Reading a nanobody interface on an M48 family metallopeptidase

The surface this nanobody covers is a group of helices and neighbouring loops, where aromatic side chains lie among charged ones. It belongs to an M48 family metallopeptidase from Bacillaceae. Every structure and binding outcome described here is computed rather than measured.

Target sequence: MQIGGQTPVLLVQKYGVENPAVDVRLMKARWGSALTDKKMILLNAELIKAPKYCIDYVVLHELIHFKYNDHSEKFYQMLYSLMPDWEKRKAILDEEIVKDL

Starting binder: EVQLVESGGGLVQPGGSLRLSCAASGFLFSFYYMSWVRQAPGKGLEWIGRIGLTGRTKYNPSLESLVTISRDNSKNTLYLQMNSLRAEDTATYYCAREFDDGLSLIRGEYDYWGQGTTVTVSS

Backbone model:
């Protein structure tokens, strides 16, 4: 199953991030999770409600954790470099896809 | 190392206006939802409103006509403009950073708070 348009996996390949397994679970508190020790990312089943470009943001966010385990300046520098409009995509998730803001 | 410092409180007459500031440091301010919360003497916490990453605001409906929240990301500063102040608006006003690791579905959890700035509305 293809998860992104310009696939986030392709965007991070030059940074040495290998293609992880992707699984889908219903999650209560998060849009996704990175299980870097298992080379896996989990995606929230509720993402089915979101536009593809919002799903791409969630996937990219989790893939960057294979390079930077925390939300450091380097994490955000890489996120901005690969997806300059990530804040807009996040805002759509926060304000339009989740009915209880 | 995360710090939130409110300022601009003081004594103001009923019907007056006041602008509070919250100076943020030690984190990437522009990446966080920020809220204003107040506590009147002897009362619980009352949420005033929140401002998102793109400047979109949401307010407590009971306060919406009195307040405007804004942010200046180039100055790492959050603002609360209050107008037509009443004695019941006497409170300590806090800014708070919302917890969010970028993928949280939950709003209204705050991981850092300022010390507060006190507003007294009195003749």
């Amino acid at each position: 199953m293809q998860i992104g348009g310009q696939t986030p996996v392709l965007l991070v390949q030059k940074y040495g991030v290998e293609n992880p397994a992707v699984d889908v679970r219903l999650m209560k508190a998060r849009w996704g999770s990175a299980l870097t020790d298992k080379k896996m990312i989990l995606l929230n089943a509720e993402l089915i409600k979101a536009p593809k470009y919002c799903i791409d943001y969630v996937v990219l966010h989790e893939l960057i954790h294979f390079k930077y385990n925390d939300h450091s300046e380097k994490f955000y520098q890489m996120l901005y470099s690969l997806m300059p409009d990530w804040e807009k995509r996040k805002a759509i998730l926060d304000e339009e896809i989740v009915k209880d803001l | 190392e995360v710090q939130l410092v409110e300022s601009g409180g003081g004594l103001v007459q009923p019907g007056g206006s006041l602008r509070l500031s919250c100076a943020a440091s030690g984190f990437l301010f522009s990446f966080y939802y920020m809220s204003w919360v107040r506590q009147a003497p002897g009362k619980g916490l009352e949420w005033i409103g929140r401002i998102g990453l793109t400047g979109r605001t949401k307010y407590n409906p009971s306060l919406e006509s009195l307040v405007t929240i804004s942010r200046d990301n180039s100055k790492n500063t959050l603002y609360l403009q209050m107008n037509s102040l009443r004695a019941e608006d006497t409170a300590t006003y806090y800014c708070a950073r919302e917890f969010d690791d970028g993928l949280s579905l939950i709003r209204g959890e705050y991981d850092y708070w300022g010390q507060g700035t006190t507003v007294t509305v009195s003749s």

Numbering runs sequentially along each chain, not by an antibody scheme. Each trial swaps binder residues in the baseline, the best design so far. CDR1, CDR2 and CDR3 are the binder's recognition loops.

Trial 1. Does swapping Arg56 to Leu in CDR2 gain or lose affinity? Prediction: neither. Arginine rests against target Glu95 and forms a salt bridge with it, while leucine keeps only the packing. The charge pair seems dispensable here, and the baseline stands.

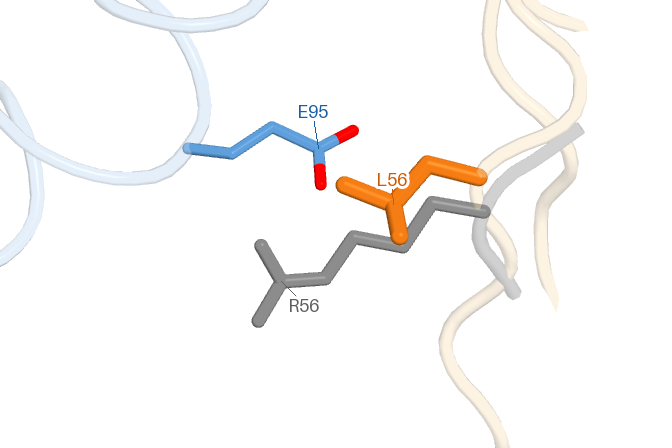
Arg56 to Leu beside target Glu95, with the old side chain gray, the new one orange and target residues blue. Only one of the repeated predictions is pictured each time, with dashes for its possible hydrogen bonds; the description keeps to bonds found in a majority of the models.

Trial 2. Suppose Arg56 to Tyr is combined with Leu105 to Ile in CDR3. What happens to binding? Prediction: probably little. Tyrosine also touches target Glu95 without a salt bridge. Isoleucine keeps leucine's backbone hydrogen bond to target Ala29 and its packing on Ala29, Arg30 and Trp31, and adds target Leu101. Neither swap is kept.

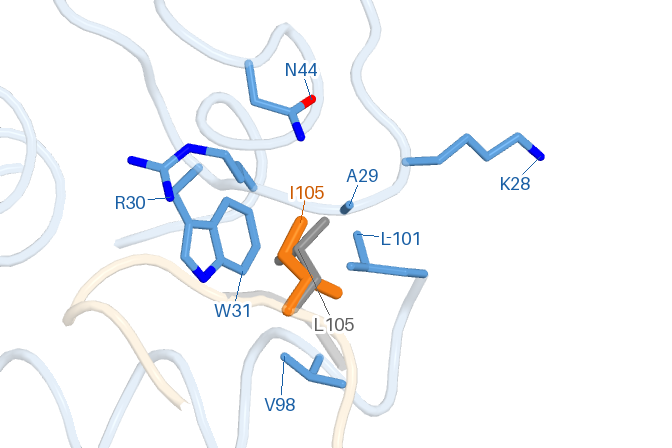
Leu105 to Ile near target Ala29, Arg30, Trp31 and Leu101.

Trial 3. Do Leu28 to Ile and Phe31 to Val, both in CDR1, affect binding? Prediction: they seem to, and binding improves. Isoleucine retains target Tyr76 and also reaches Trp86. Valine gives up the ring's contacts with target Tyr76 and Tyr80, keeps Trp86 and Glu87, and gains packing and a backbone hydrogen bond at Lys90. Binder Leu53 and Thr54 gain backbone hydrogen bonds to target Glu95. A less bulky CDR1 may let the binder settle better, though neither swap can be credited alone. Both enter the baseline.

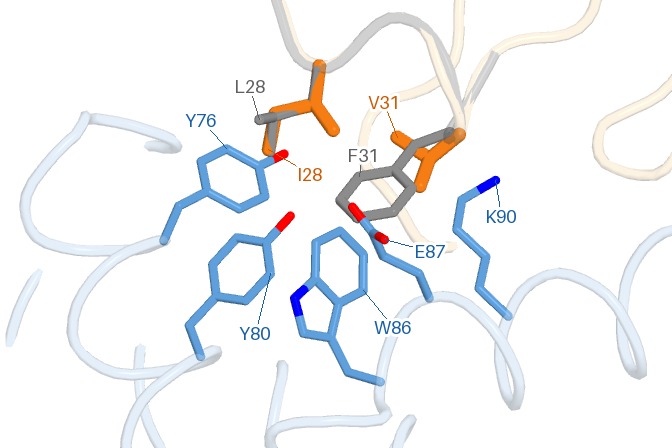
Leu28 to Ile and Phe31 to Val near target Tyr76, Trp86 and Lys90, with the old binder laid onto the new pose.

Trial 4. Is Asp100 to Thr in CDR3 expected to increase affinity? Prediction: no change is expected. Aspartate pairs with target Lys90 but also sits near the negative Asp94, whereas threonine only grazes Lys90. Losing an attraction and a repulsion together may cancel out. Asp100 stays.

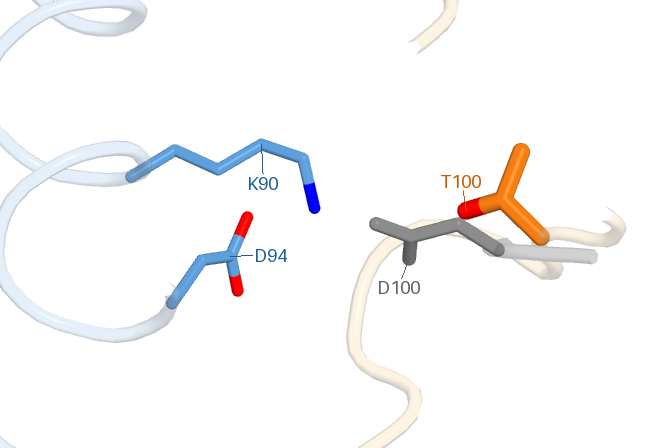
Asp100 to Thr beside target Lys90 and Asp94.

Trial 5. Does Val31 to Glu strengthen or weaken the complex? Prediction: it weakens it greatly. Valine lies against target Trp86, Glu87 and Lys90, but the variant cannot be placed reliably, so its contacts are unknown. A carboxylate plausibly fares badly between an aromatic ring and another acid. Val31 stays.

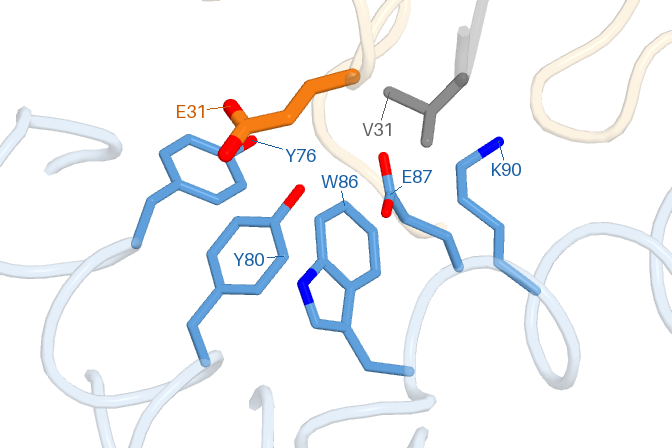
Val31 to Glu near target Trp86, Glu87 and Lys90.

Trial 6. Does Tyr33 to Ser in CDR1 reduce affinity? Prediction: no, affinity seems steady. Tyrosine lies against target Asp94 and hydrogen bonds to its backbone, while serine makes no lasting contact. New packing elsewhere, including binder Ile28 on target Glu73, may compensate. Tyr33 stays.

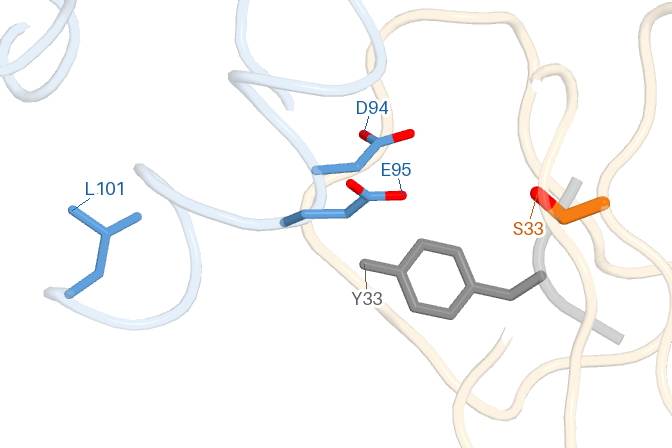
Tyr33 to Ser near target Asp94 and Glu95.

Trial 7. Does Thr54 to Tyr in CDR2 gain or lose affinity against the baseline? Prediction: neither. Threonine's packing and hydrogen bonds at target Glu95 give way to packing on Glu87, Lys88 and Ala91 and a hydrogen bond to the Lys88 backbone. This looks like an even trade, and Thr54 stays.

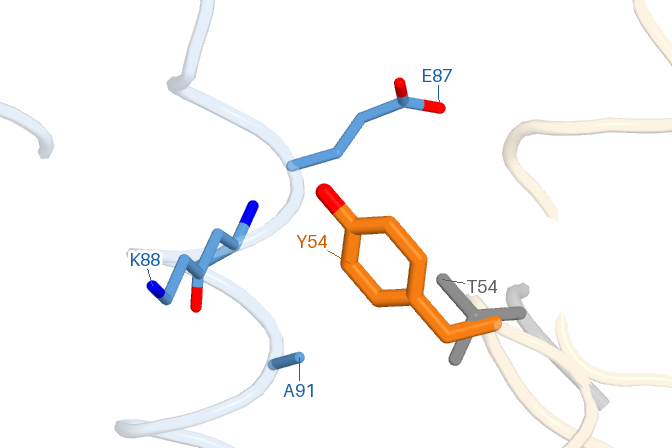
Thr54 to Tyr near target Glu87, Lys88 and Ala91, with the old binder overlaid on the new pose.

Trial 8. Suppose Lys58 to Asp in CDR2 accompanies Gly102 to Trp in CDR3. What happens to binding? Prediction: it probably weakens. Position 58 has no lasting target contact either way. Tryptophan keeps glycine's backbone hydrogen bond to target Tyr57 and adds packing on His61, His71, Phe75, Tyr76, Trp86 and Lys90, yet binder Leu53 and Thr54 lose their backbone bonds to target Glu95. The ring may displace the binder, though the charge reversal could also matter. Both swaps are dropped.

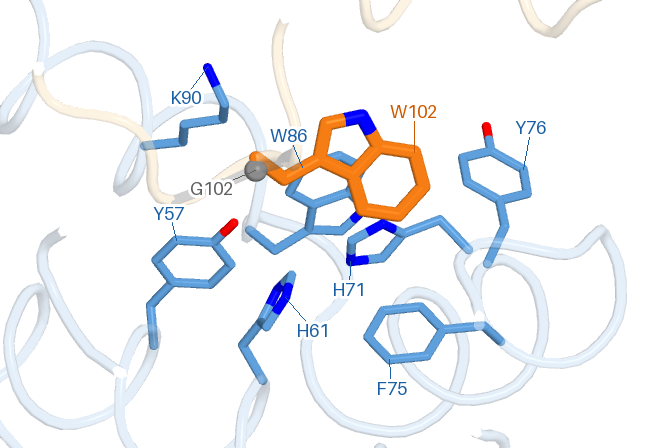
Gly102 to Trp among target Tyr57, His61, His71, Tyr76 and Trp86.

Trial 9. Does Arg107 to Asp in CDR3 affect binding? Prediction: apparently so, as binding weakens. Neither residue holds a steady target contact, so direct contacts do not explain this. Longer-range repulsion from the target's acidic residues is one possibility. Arg107 stays.

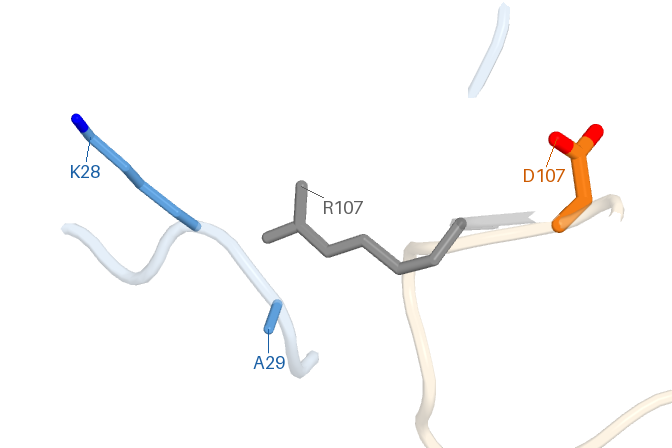
Arg107 to Asp with target Lys28 and Ala29.

Trial 10. Are Thr54 to Asn and Lys58 to Met expected to increase affinity? Prediction: no change is expected. Asparagine loses threonine's hold on target Glu95, and position 58 still has no steady partner. Binder Tyr33 gains hydrogen bonds to target Asp94 and Glu95, perhaps offsetting the loss. The baseline stands.

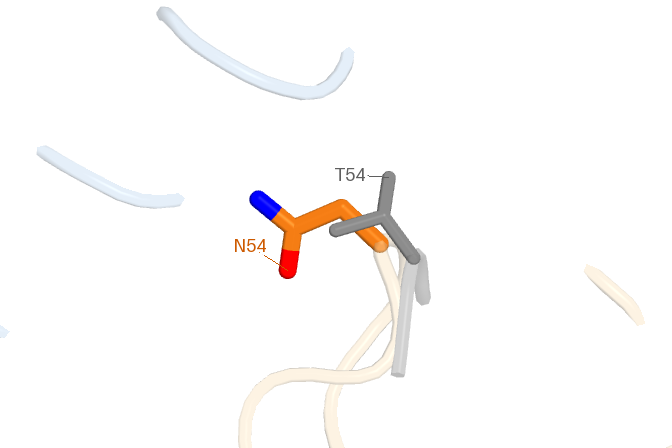
Thr54 to Asn, with the old binder laid onto the new pose and no target residue near enough to draw.

Trial 11. Do Leu53 to Glu in CDR2 and Arg107 to Trp strengthen or weaken the complex? Prediction: they weaken it. Leucine touches target Lys90 and Ala91 and makes a backbone hydrogen bond to Glu95. Glutamate instead touches target Glu87 and pairs with Lys90, but lies near Asp94. Tryptophan adds packing on that same Asp94. Crowded negative charges or the missing arginine could be responsible, and neither swap is kept.

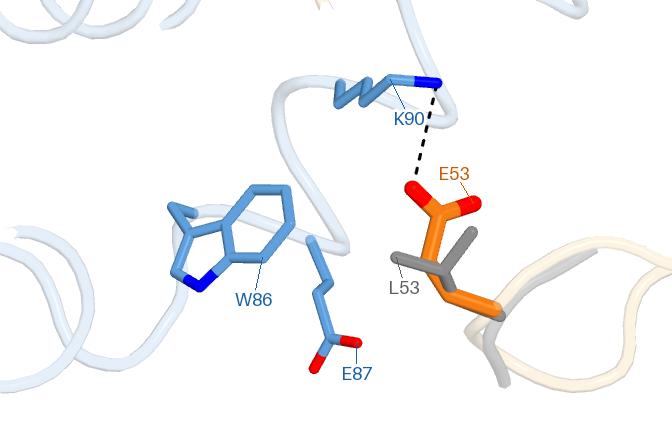
Leu53 to Glu near target Trp86, Glu87 and Lys90, with the old binder overlaid on the new pose.

Trial 12. Does Ser30 to Arg in CDR1 reduce affinity? Prediction: no, affinity seems to increase. Serine hydrogen bonds to target Glu87, whereas the longer, positive arginine forms a salt bridge with Glu73. Binder Ile28 and Val31 gain packing on target Glu73 and Tyr76, respectively. Those shifts also occur in neutral trials, so the salt bridge is the likelier cause. The swap joins the baseline.

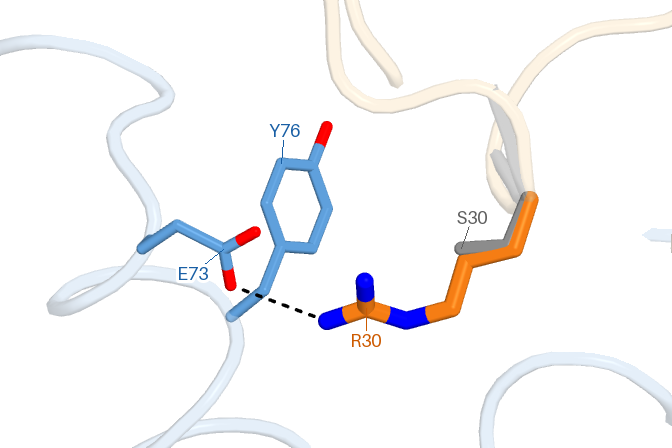
Ser30 to Arg near target Glu73 and Tyr76, with the old binder laid onto the new pose.

Trial 13. Does Gly102 to Tyr gain or lose affinity? Prediction: it loses affinity. In this baseline, glycine makes backbone hydrogen bonds to target Tyr57 and Lys90. Tyrosine exchanges them for packing on His71 and Tyr76, and binder Asp101 loses its backbone bond to target His71. As with tryptophan, a large ring seems to cost backbone bonds. Gly102 stays.

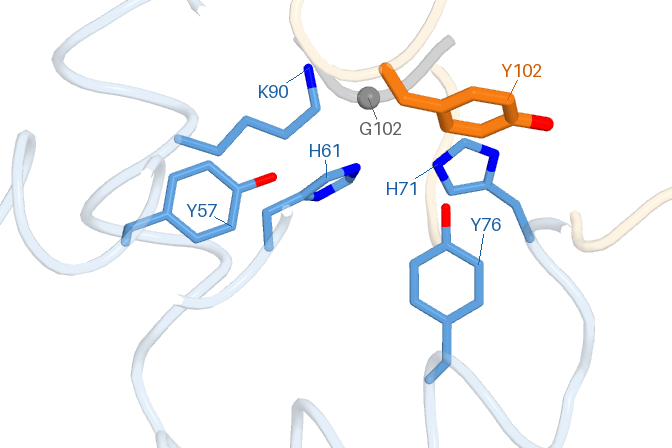
Gly102 to Tyr among target Tyr57, His71, Tyr76 and Lys90.

Trial 14. Suppose Ile28 to Arg and Arg107 to Gln are introduced. What happens to binding? Prediction: it probably weakens. Isoleucine lies against target Ser72, Glu73 and Tyr76. Arginine keeps Tyr76 and takes over the Glu73 salt bridge, while binder Arg30 turns to target Glu87. At 107, a salt bridge that this baseline makes with target Asp94 becomes a hydrogen bond to its backbone. Either change could be costly, and both are dropped.

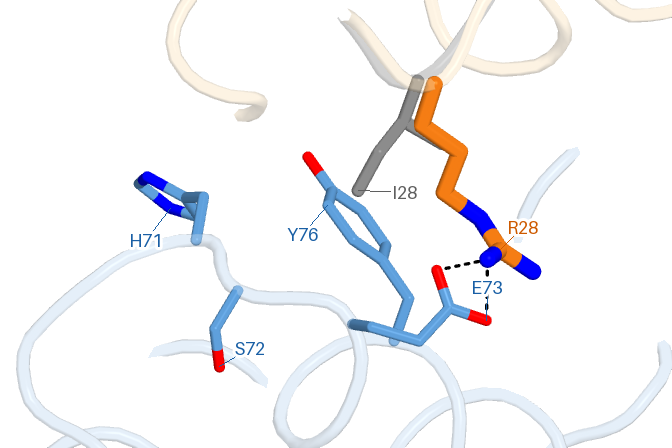
Ile28 to Arg near target Ser72, Glu73 and Tyr76.

Trial 15. Does Tyr33 to Pro affect binding? Prediction: it seems to, and binding weakens. Tyrosine now packs against and hydrogen bonds to both target Asp94 and Glu95, while proline merely brushes Lys90. Serine is tolerated in trial 6, but tyrosine does less in that baseline, so there may now be more to lose. Tyr33 stays.

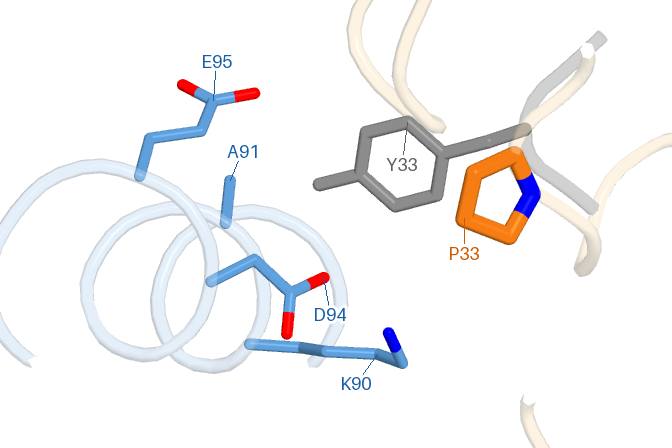
Tyr33 to Pro near target Lys90, Asp94 and Glu95.

Trial 16. Are Ile28 to Asn and Arg30 to Lys in the binder expected to increase affinity? Prediction: no, a decrease is expected. Asparagine trades packing on target Ser72, Glu73 and Tyr76 for hydrogen bonds to Tyr80 and Glu87. Lysine pairs with target Glu87 instead of Glu73. Leaving the Glu73 and Tyr76 patch may explain the pair's result. Neither swap is kept.

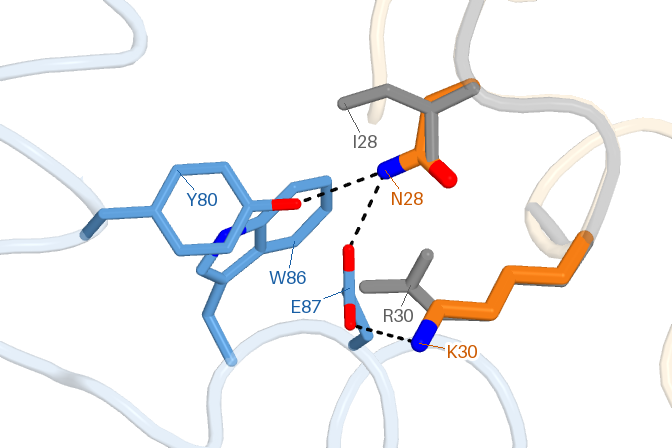
Ile28 to Asn and Arg30 to Lys near target Tyr80, Trp86 and Glu87, with the old binder overlaid on the new pose.

Trial 17. Do Ile28 to Leu and Leu105 to Val strengthen or weaken the complex? Prediction: they weaken it. Valine preserves the contacts with target Ala29, Arg30 and Trp31. Leucine at 28 keeps only target Tyr76, and binder Arg30 again leaves target Glu73 for Glu87. This points toward position 28 without isolating it. The baseline stands.

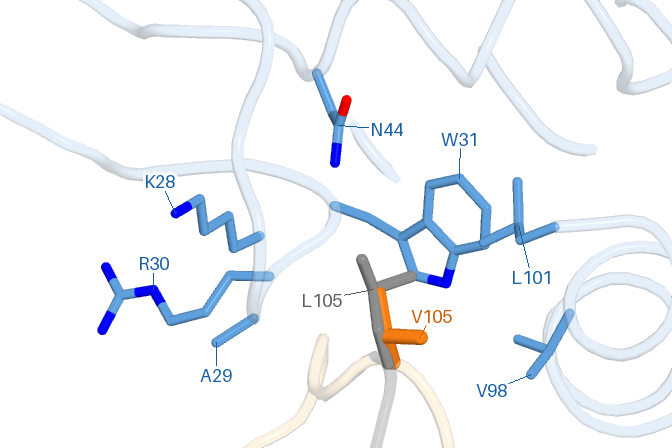
Leu105 to Val beside target Ala29, Arg30 and Trp31.

Trial 18. Does Tyr33 to Leu reduce affinity? Prediction: yes, affinity seems to decrease. Leucine still touches target Asp94, but loses Glu95 and has no hydroxyl to offer either acid. As with proline, binder Gly102 also loses its backbone bond to target Lys90. These polar contacts appear to matter in this baseline, so Tyr33 stays.

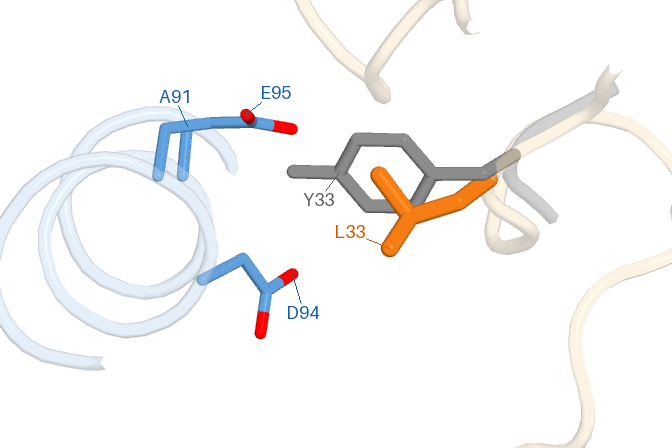
Tyr33 to Leu near target Ala91, Asp94 and Glu95.

The best design overall comes from trial 12 and carries Leu28 to Ile, Ser30 to Arg and Phe31 to Val. It is predicted to bind far better than the start, with moderate confidence in the modelled interface.

Final binder: EVQLVESGGGLVQPGGSLRLSCAASGFIFRVYYMSWVRQAPGKGLEWIGRIGLTGRTKYNPSLESLVTISRDNSKNTLYLQMNSLRAEDTATYYCAREFDDGLSLIRGEYDYWGQGTTVTVSS

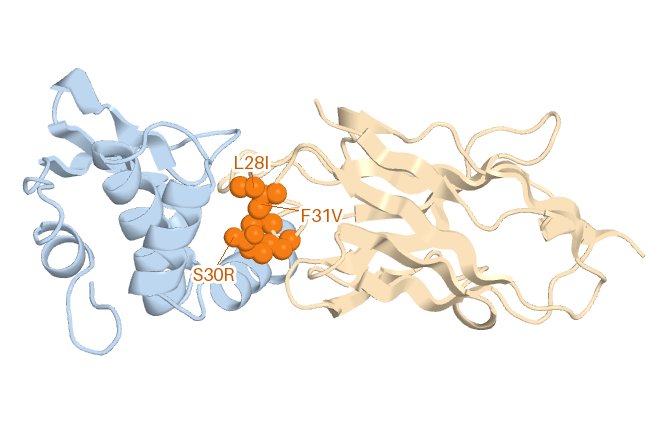
The whole final complex, with the target pale blue, the binder pale orange and side chains that differ from the start as orange spheres.

In CDR1, the predictions favor the branched hydrophobic pair Ile28 and Val31 against target Tyr76 and Trp86, with arginine at 30 reaching target Glu73. Once that arginine is present, they favor tyrosine at 33 beside target Asp94 and Glu95. In CDR2, Leu53 supplies packing, while positions 54 and 56 tolerate the alternatives tried.

In CDR3, they favor glycine at 102 and arginine at 107. Binder Leu103 and Leu105 provide packing and backbone hydrogen bonds along the target loop from Ala29 to Trp31, and binder Asp101 pairs with target Arg30, though no trial tests positions 101 or 103.

The predictions argue against acids at binder positions 31 and 107, large rings at 102, and swaps that draw CDR1 away from target Glu73. Added contacts alone do not promise better predicted binding, so each swap is best judged also by the bonds it displaces.